# Mutating a nanobody against the regulatory protein RecX

A tyrosine at the end of a helix marks this site on RecX, a bacterial regulator of the recombinase RecA. It offers a binder both a ring to lie against and a backbone to pair with.

Target sequence: MTINRVKRRNLKVVKIKRSTKYSDRIIITLENKNILRVPENVFILHPIKIGDLISSHDIKKYDEKMRLQEARDSAYRLLSYRMRSEGEMRKRLKDKSFLKDEIDTTVSYLKKQNYLNDLEFARTFSQEKVRLKMIGPSLLRAELFKYNIKTILIDEVIDEVYKHNDIYSLITKHLEKKKAVKGKLLENKQKKKLSDYLIRKGFTWGQINEVYADWNQI

Starting nanobody (VHH): DVQLVESGGGLVQAGGSLRLSCAASGFIFRFFAMYWGRQAPGKGREWVSGITGDGLDTAYASSVKGRFTISRDNAKNTLYLQMNNLKPEDTALYYCARTSFGDDDDIAYWGQGTQVTVSS

Computed backbone of the complex, before any changes:
Amino acid sequence: MTINRVKRRNLKVVKIKRSTKYSDRIIITLENKNILRVPENVFILHPIKIGDLISSHDIKKYDEKMRLQEARDSAYRLLSYRMRSEGEMRKRLKDKSFLKDEIDTTVSYLKKQNYLNDLEFARTFSQEKVRLKMIGPSLLRAELFKYNIKTILIDEVIDEVYKHNDIYSLITKHLEKKKAVKGKLLENKQKKKLSDYLIRKGFTWGQINEVYADWNQI
Amino acid sequence: DVQLVESGGGLVQAGGSLRLSCAASGFIFRFFAMYWGRQAPGKGREWVSGITGDGLDTAYASSVKGRFTISRDNAKNTLYLQMNNLKPEDTALYYCARTSFGDDDDIAYWGQGTQVTVSS
Repeated sequence: MTINRVKRRNLKVVKIKRSTKYSDRIIITLENKNILRVPENVFILHPIKIGDLISSHDIKKYDEKMRLQEARDSAYRLLSYRMRSEGEMRKRLKDKSFLKDEIDTTVSYLKKQNYLNDLEFARTFSQEKVRLKMIGPSLLRAELFKYNIKTILIDEVIDEVYKHNDIYSLITKHLEKKKAVKGKLLENKQKKKLSDYLIRKGFTWGQINEVYADWNQI
Repeated sequence: DVQLVESGGGLVQAGGSLRLSCAASGFIFRFFAMYWGRQAPGKGREWVSGITGDGLDTAYASSVKGRFTISRDNAKNTLYLQMNNLKPEDTALYYCARTSFGDDDDIAYWGQGTQVTVSS
């Protein structure tokens, strides 16, 4: 075998069928029994007939177009369940073994079509986490960071969401949920336990202490 | 603000049909899987049906499979449940629900519900 001899071999098309599994795929069988999968939109623009000769260059080009279609289909399936950040989409496509160029092309397409928008993702995610889980700014920042949201967007979304969801009201709701009674003295052991919980929910010590200072007032 | 508003319930005879609607607002509807659930008097919540955001994949509880059809219209931000061949045991408060940002099957929001009553 020499390094370059495979590039020059043309292979004859012996069979053409539509895929039974994917209706937008054309299955081409070559004389060496290898199968070439072609996206339907590519096939329509450049029809292939039984008896045609397909070069190794053409096979590579069809394979690249098929992998781009597969990356796009994978992305659409992920988006069919919920919104995704750009970072999450890139990670999921990488986990499916798509190449960097394939991922970049797919993500660029999705952004252009407004299927990916990190600001809208961060807003929607933050509204849900704050309203349903009553989390504080420190935890929300950490969660948004996991989705690779740019820090400038995280800062913007945190300012916005806590303008509409008062931090001190959230802490108060947690204390009431934990059966603390406003106006009654919080014992030191109870206070430590509640404080540890509120720190884990993403509130700062200063925010927690400000609520405690007002808690026992008559 | 996320809002889910169900409608289309009512009183119907056994063997009859109803079509439920759920109007959604406060989020980008097409990006979220949606579910129907129900709660009969004195019983826990029961998952009924689910549909992906693109509408291409659906699933049904065994008790309703073949009788109920879930669908969505993403242009109108509306989820539907077509209920055919209704039985008295289908009597329940029916609610729609949206998935969360956790695992894809978690429920984040649900509506107030619409009552379906099936008489003998």

None of these binders has been made or assayed, so all structures and binding effects are predictions. Numbering is sequential along each chain and follows no antibody scheme.

In the starting model, the binder's CDR1 and CDR2 loops form backbone hydrogen bonds with target Ser80 through Met83, a stretch that includes this tyrosine, Tyr81. CDR3 reaches across to the target helix carrying Phe121, Glu128 and Leu132.

## Trial 1: Phe31Ile

Phe31Ile, in CDR1, is predicted to impair binding severely. Binder Phe31 rests against target Met83 and Tyr115 while its backbone pairs with target Arg82 and Met83. With isoleucine, no reliable complex emerges, which suggests that a branched aliphatic side chain cannot stand in for the flat ring.

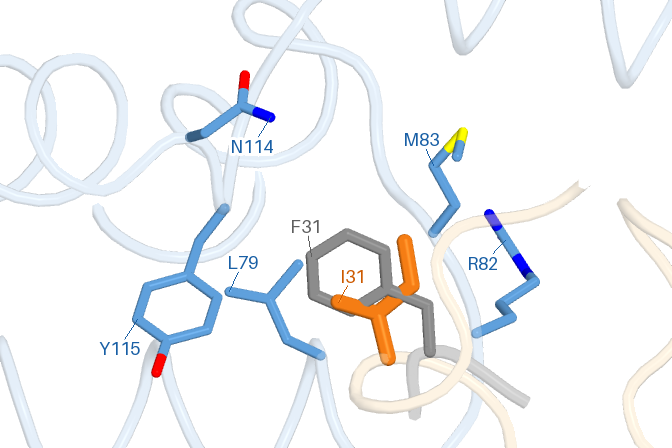
Phe31Ile near target Arg82, Met83 and Tyr115, with the old side chain in gray, the new one in orange and target residues in blue. Each close-up shows one of several predicted models, with close polar atoms joined by dashes; only those that persist from model to model count as bonds in the text.

## Trial 2: Thr99Val

With Thr99Val in CDR3, predicted binding is improved, and the variant becomes the current lead. The threonine only grazes target Tyr81 and Arg82, whereas valine packs against Tyr81. Exchanging a hydroxyl for a methyl probably suits the aromatic surface. The gain comes despite the loss of salt bridges from binder Asp57 to target Arg77 and from binder Asp104 to target Arg82 and Arg84.

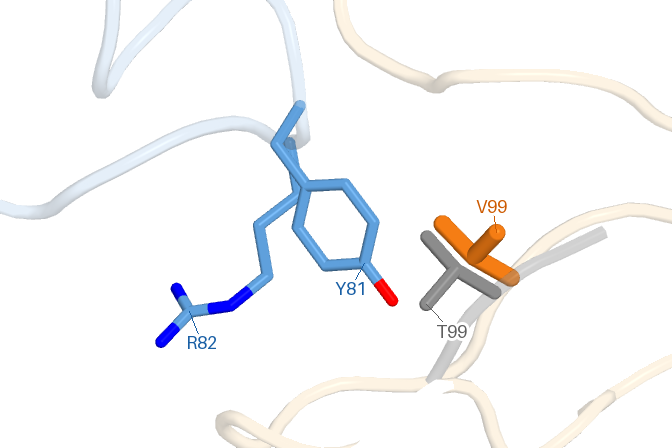
Thr99Val beside target Tyr81 and Arg82.

## Trial 3: Ala33Met

Ala33Met, in CDR1, leaves predicted binding essentially unchanged and is not adopted in this trial. Both residues touch target Tyr81 and form a backbone hydrogen bond with it. The longer side chain appears to fit without finding a new partner.

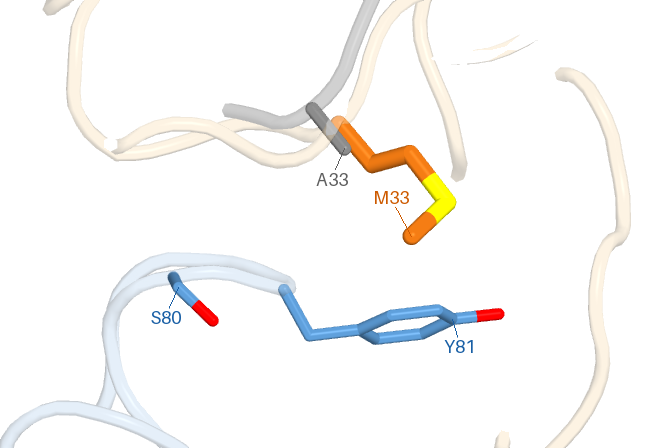
Ala33Met beside target Ser80 and Tyr81.

## Trial 4: Phe101Tyr

The CDR3 mutation Phe101Tyr is far inferior by the score. Binder Phe101 nestles among target Arg82, Met83, Phe121, Thr124, Phe125 and Glu128, and its backbone hydrogen-bonds to Glu128. The tyrosine variant cannot be placed with confidence. This largely nonpolar pocket may have neither room nor a partner for a hydroxyl.

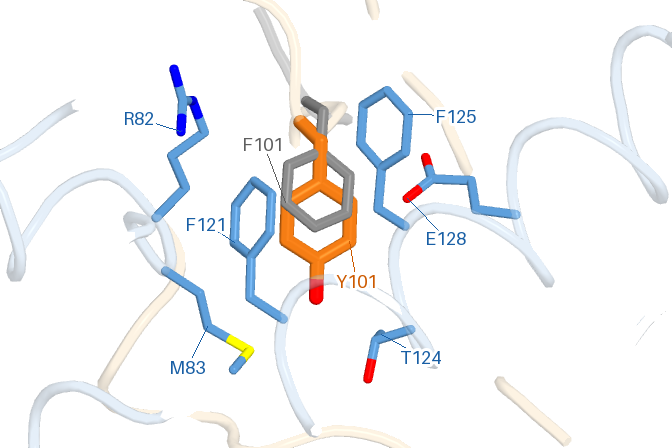
Phe101Tyr among target Met83, Phe121, Phe125 and Glu128.

## Trial 5: Phe31Tyr

Phe31Tyr reduces predicted binding. The new ring still lies on target Met83, its backbone pairs with target Arg82 as well as Met83, and it gains a hydrogen bond to the backbone of target Asn114. Packing against target Tyr115 disappears, however, and the added bonds apparently do not repay that loss. Aromatic shape may be why tyrosine retains a defined pose where isoleucine does not.

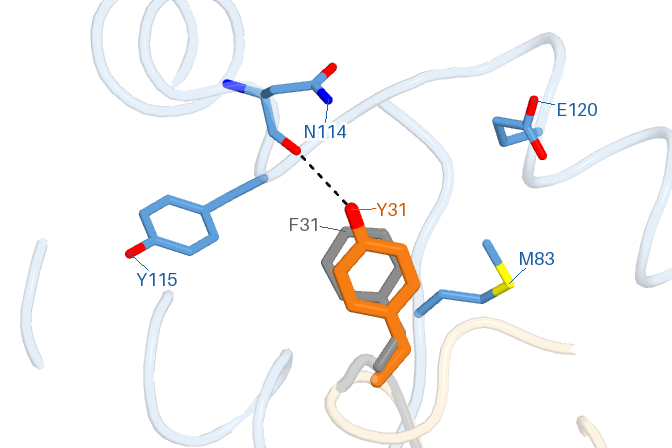
Phe31Tyr near target Met83, Asn114 and Tyr115.

## Trial 6: Asp105Tyr

After Asp105Tyr in CDR3, predicted binding is about the same, so the current lead stays. The aspartate hardly reaches target Tyr81, while the tyrosine packs against it and hydrogen-bonds to it through the binder backbone. Binder Asp103 also gains salt bridges to target Arg82 and Arg84. The contacts do not explain why these additions bring no benefit.

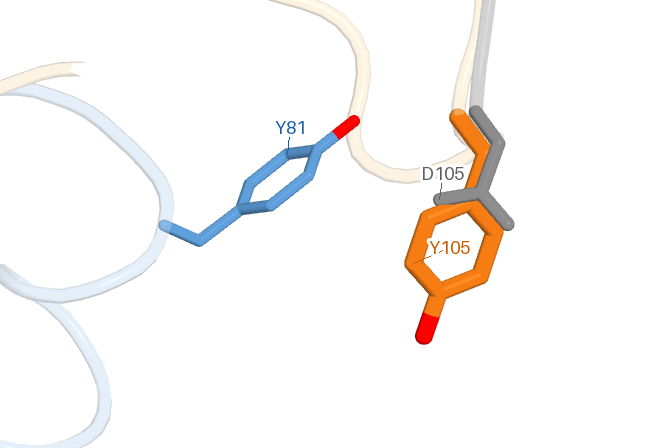
Asp105Tyr beside target Tyr81.

## Trial 7: Phe101Asp

Phe101Asp is predicted to impair binding greatly. The ring that links target Met83 with Phe121 and Phe125 is gone, and the model finds no convincing bound arrangement. A short, charged side chain would probably leave the pocket unfilled and be costly to remove from water.

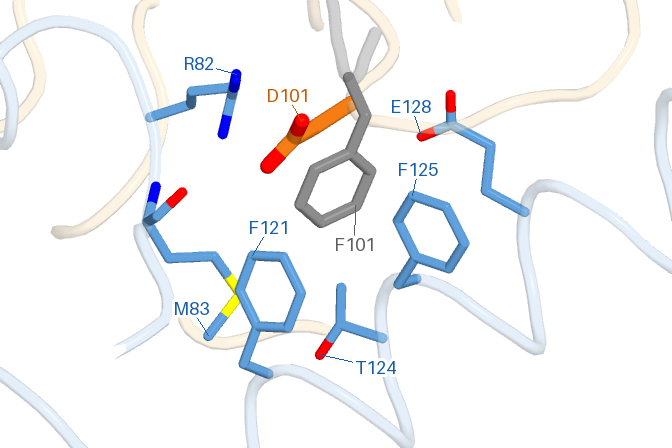
Phe101Asp laid onto the earlier design's pose, among target Met83, Phe121, Phe125 and Glu128.

## Trial 8: Phe101His

With Phe101His, predicted binding is sharply reduced. The phenylalanine's extensive packing gives way to an uncertain pose. Histidine is aromatic but smaller and more polar, so together with tyrosine and aspartate it points to a pocket that prefers a wholly nonpolar ring.

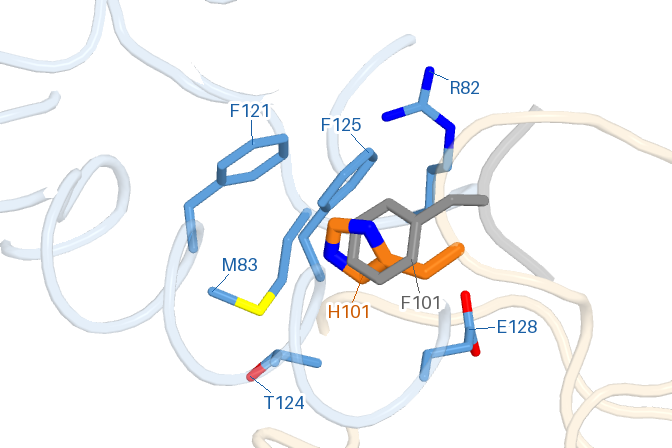
Phe101His among target Met83, Phe121, Thr124 and Phe125.

## Trial 9: Ser100Arg

Ser100Arg, in CDR3, is far inferior to the current lead by the score. The serine only brushes target Tyr81, Arg82 and Glu128, and the arginine variant has no dependable pose. A long cation might crowd neighboring binder Phe101 or be repelled by target Arg82 and Lys133. Light contact need not mean spare room.

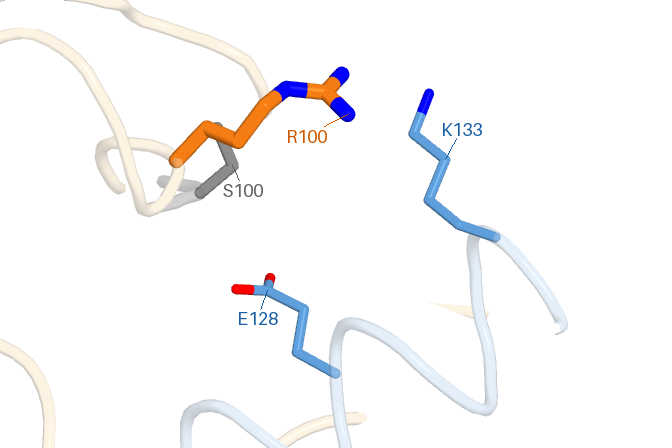
Ser100Arg near target Glu128 and Lys133.

## Trial 10: Phe31Val/Asp104Leu

Phe31Val/Asp104Leu, spanning CDR1 and CDR3, greatly reduces predicted binding. In the current lead, binder Phe31 lies against target Met83 and Tyr115, while binder Asp104 scarcely meets target Tyr81. The variant yields no trustworthy complex. Its resemblance to Phe31Ile makes valine the likelier cause, but neither mutation is tested alone.

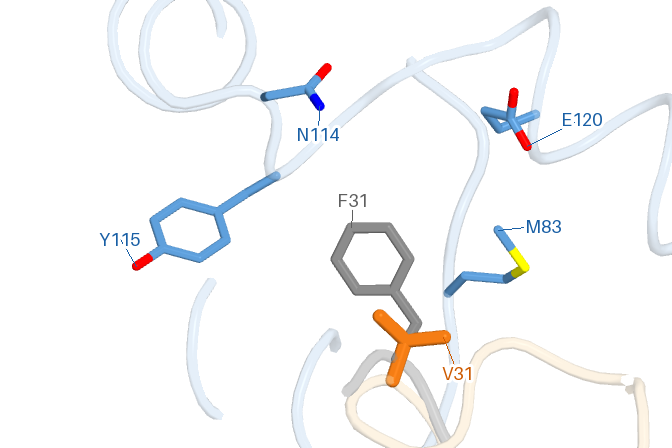
Phe31Val near target Met83, Asn114 and Tyr115.

## Trial 11: Asp54Gly/Phe101Tyr

The pair Asp54Gly/Phe101Tyr is predicted to impair binding severely. Binder Asp54, in CDR2, has only marginal contact with target Ser80, whereas binder Phe101 fills the pocket, and the variant has no well-defined placement. Phe101Tyr alone produces a similar loss, so the glycine offers no evident rescue and its own effect is unknown.

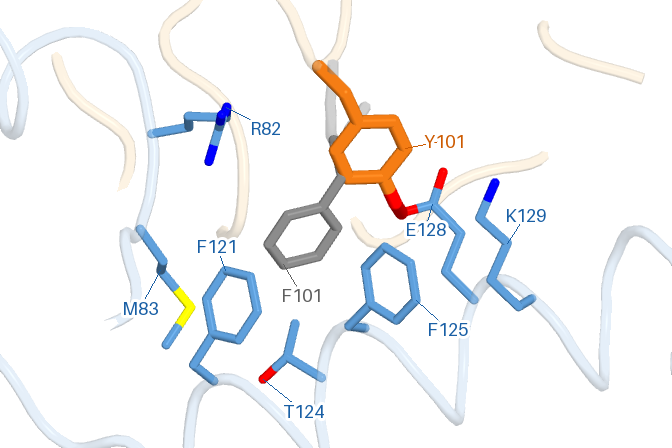
Phe101Tyr among target Met83, Phe121, Phe125 and Lys129.

## Trial 12: Gly55Ser

Gly55Ser, in CDR2, is superior by the score and joins Thr99Val in the current lead. Neither residue makes steady contact with the target, so contacts do not account for the gain. Serine may restrict the loop that presents binder Gly53 to the backbone of target Ser80.

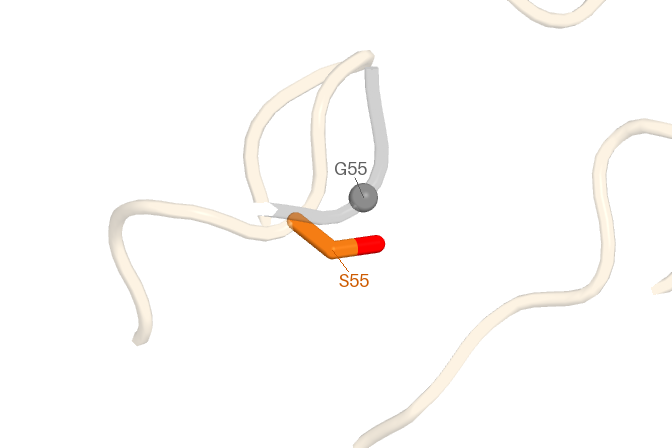
Gly55Ser, with no target residue close enough to be drawn.

## Trial 13: Phe32Val

Predicted binding is greatly reduced by Phe32Val in CDR1. Binder Phe32 covers target Arg82, Met83 and Thr124, spanning the loop and the adjacent helix. With valine the model settles on no reliable pose, plausibly because the short side chain cannot bridge the two.

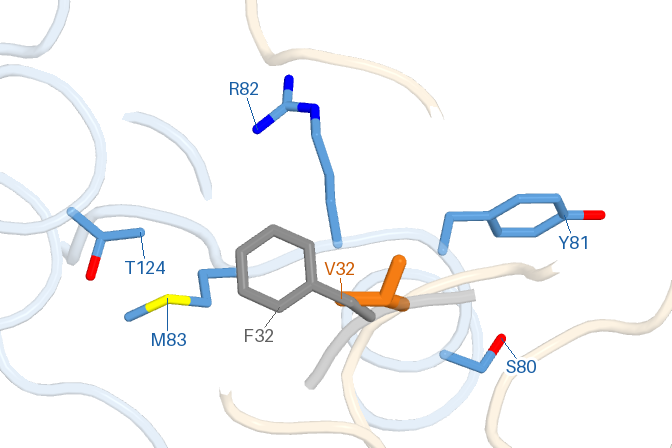
Phe32Val near target Arg82, Met83 and Thr124.

## Trial 14: Ala33Met/Asp104Pro

Ala33Met/Asp104Pro is predicted to improve binding, and both mutations enter the current lead. Binder Met33 keeps the alanine's backbone bond and packing with target Tyr81, while binder Pro104 gives up the aspartate's faint contact with it. Elsewhere, binder Asp106 gains packing against target Leu132 and a salt bridge to target Lys133. Binder Thr52 regains packing with target Tyr81 as binder Val99 loses it.

Ala33Met alone is neutral on an earlier lead, so proline may be helping by reshaping CDR3. It is never tried alone, however, and the credit belongs to the pair.

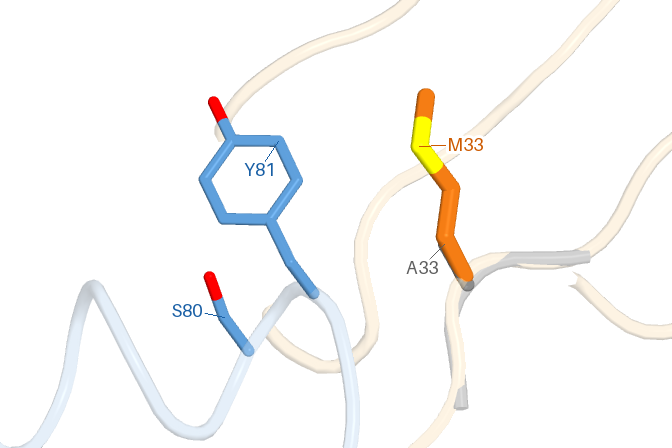
Ala33Met next to target Ser80 and Tyr81.

## Trial 15: Leu56Tyr

Leu56Tyr, in CDR2, is about level with the current lead by the score and is not kept. Leucine and tyrosine both merely skim target Arg77, suggesting a rim position where a larger ring has little to engage.

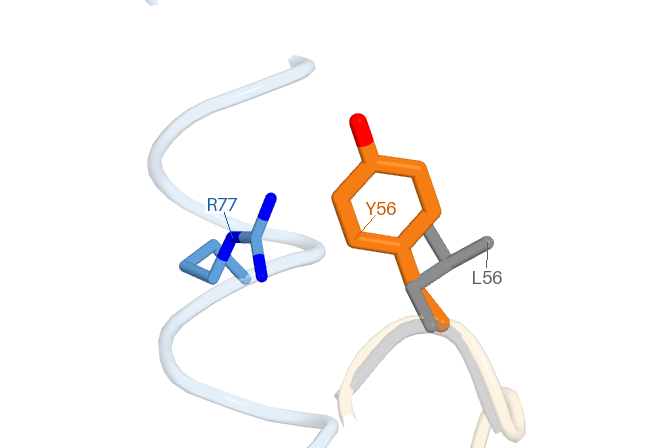
Leu56Tyr near target Arg77.

## Trial 16: Asp57Ser/Ala108Asp

With Asp57Ser/Ala108Asp, predicted binding is severely reduced. Binder Asp57, in CDR2, has by now recovered its salt bridge to target Arg77 and also hydrogen-bonds to target Tyr81. Binder Ala108, in CDR3, sits against target Glu128 and Leu132, with its backbone bonded to target Arg131.

The variant cannot be positioned reliably. Serine removes a favorable charge, and the new aspartate would face the like charge of target Glu128. Either or both could be responsible.

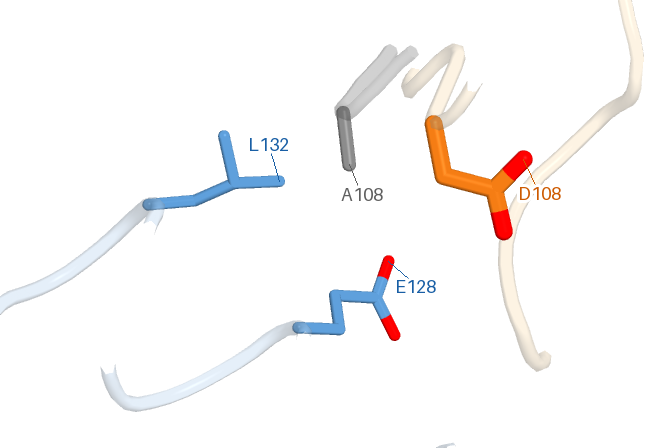
Ala108Asp near target Glu128 and Leu132.

## Ala33Met/Gly55Ser/Thr99Val/Asp104Pro

The best design overall carries Ala33Met/Gly55Ser/Thr99Val/Asp104Pro. It is far superior to the starting nanobody by the score, and its interface is predicted with moderate confidence.

Final sequence: DVQLVESGGGLVQAGGSLRLSCAASGFIFRFFMMYWGRQAPGKGREWVSGITGDSLDTAYASSVKGRFTISRDNAKNTLYLQMNNLKPEDTALYYCARVSFGDPDDIAYWGQGTQVTVSS

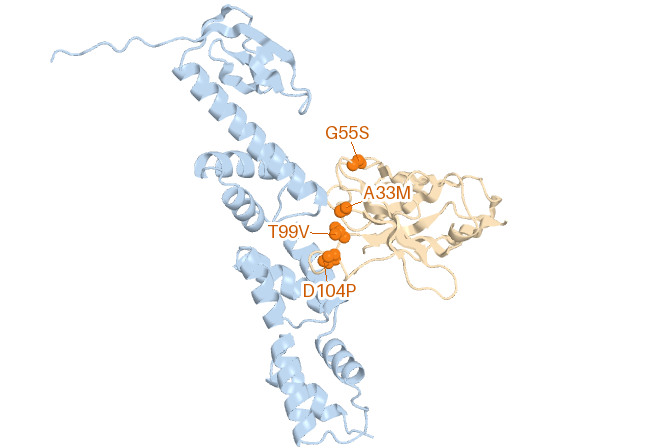
The whole final complex, with the target in pale blue, the binder in pale orange and side chains that differ from the start as orange spheres.

## What RecX wants from a binder

The predictions favor phenylalanines at binder positions 31, 32 and 101, gathered around target Met83, with Phe101 reaching target Phe121 and Phe125. They sit alongside backbone pairing from binder positions 31, 33 and 53 to target Ser80 through Met83. Around this core, the final model matches charges: binder Asp57 with target Arg77, binder Arg98 with target Glu128, and binder Asp106 with target Lys133.

Predicted gains come from mutations that leave those rings intact: valine at binder position 99, serine at 55, and methionine at 33 together with proline at 104. Tyrosine at 56 or 105 brings no clear benefit. The predictions argue against polar or charged groups at binder position 101, branched aliphatic residues at 31 or 32, tyrosine at 31, arginine at 100, and removing the acid at 57 while adding one at 108.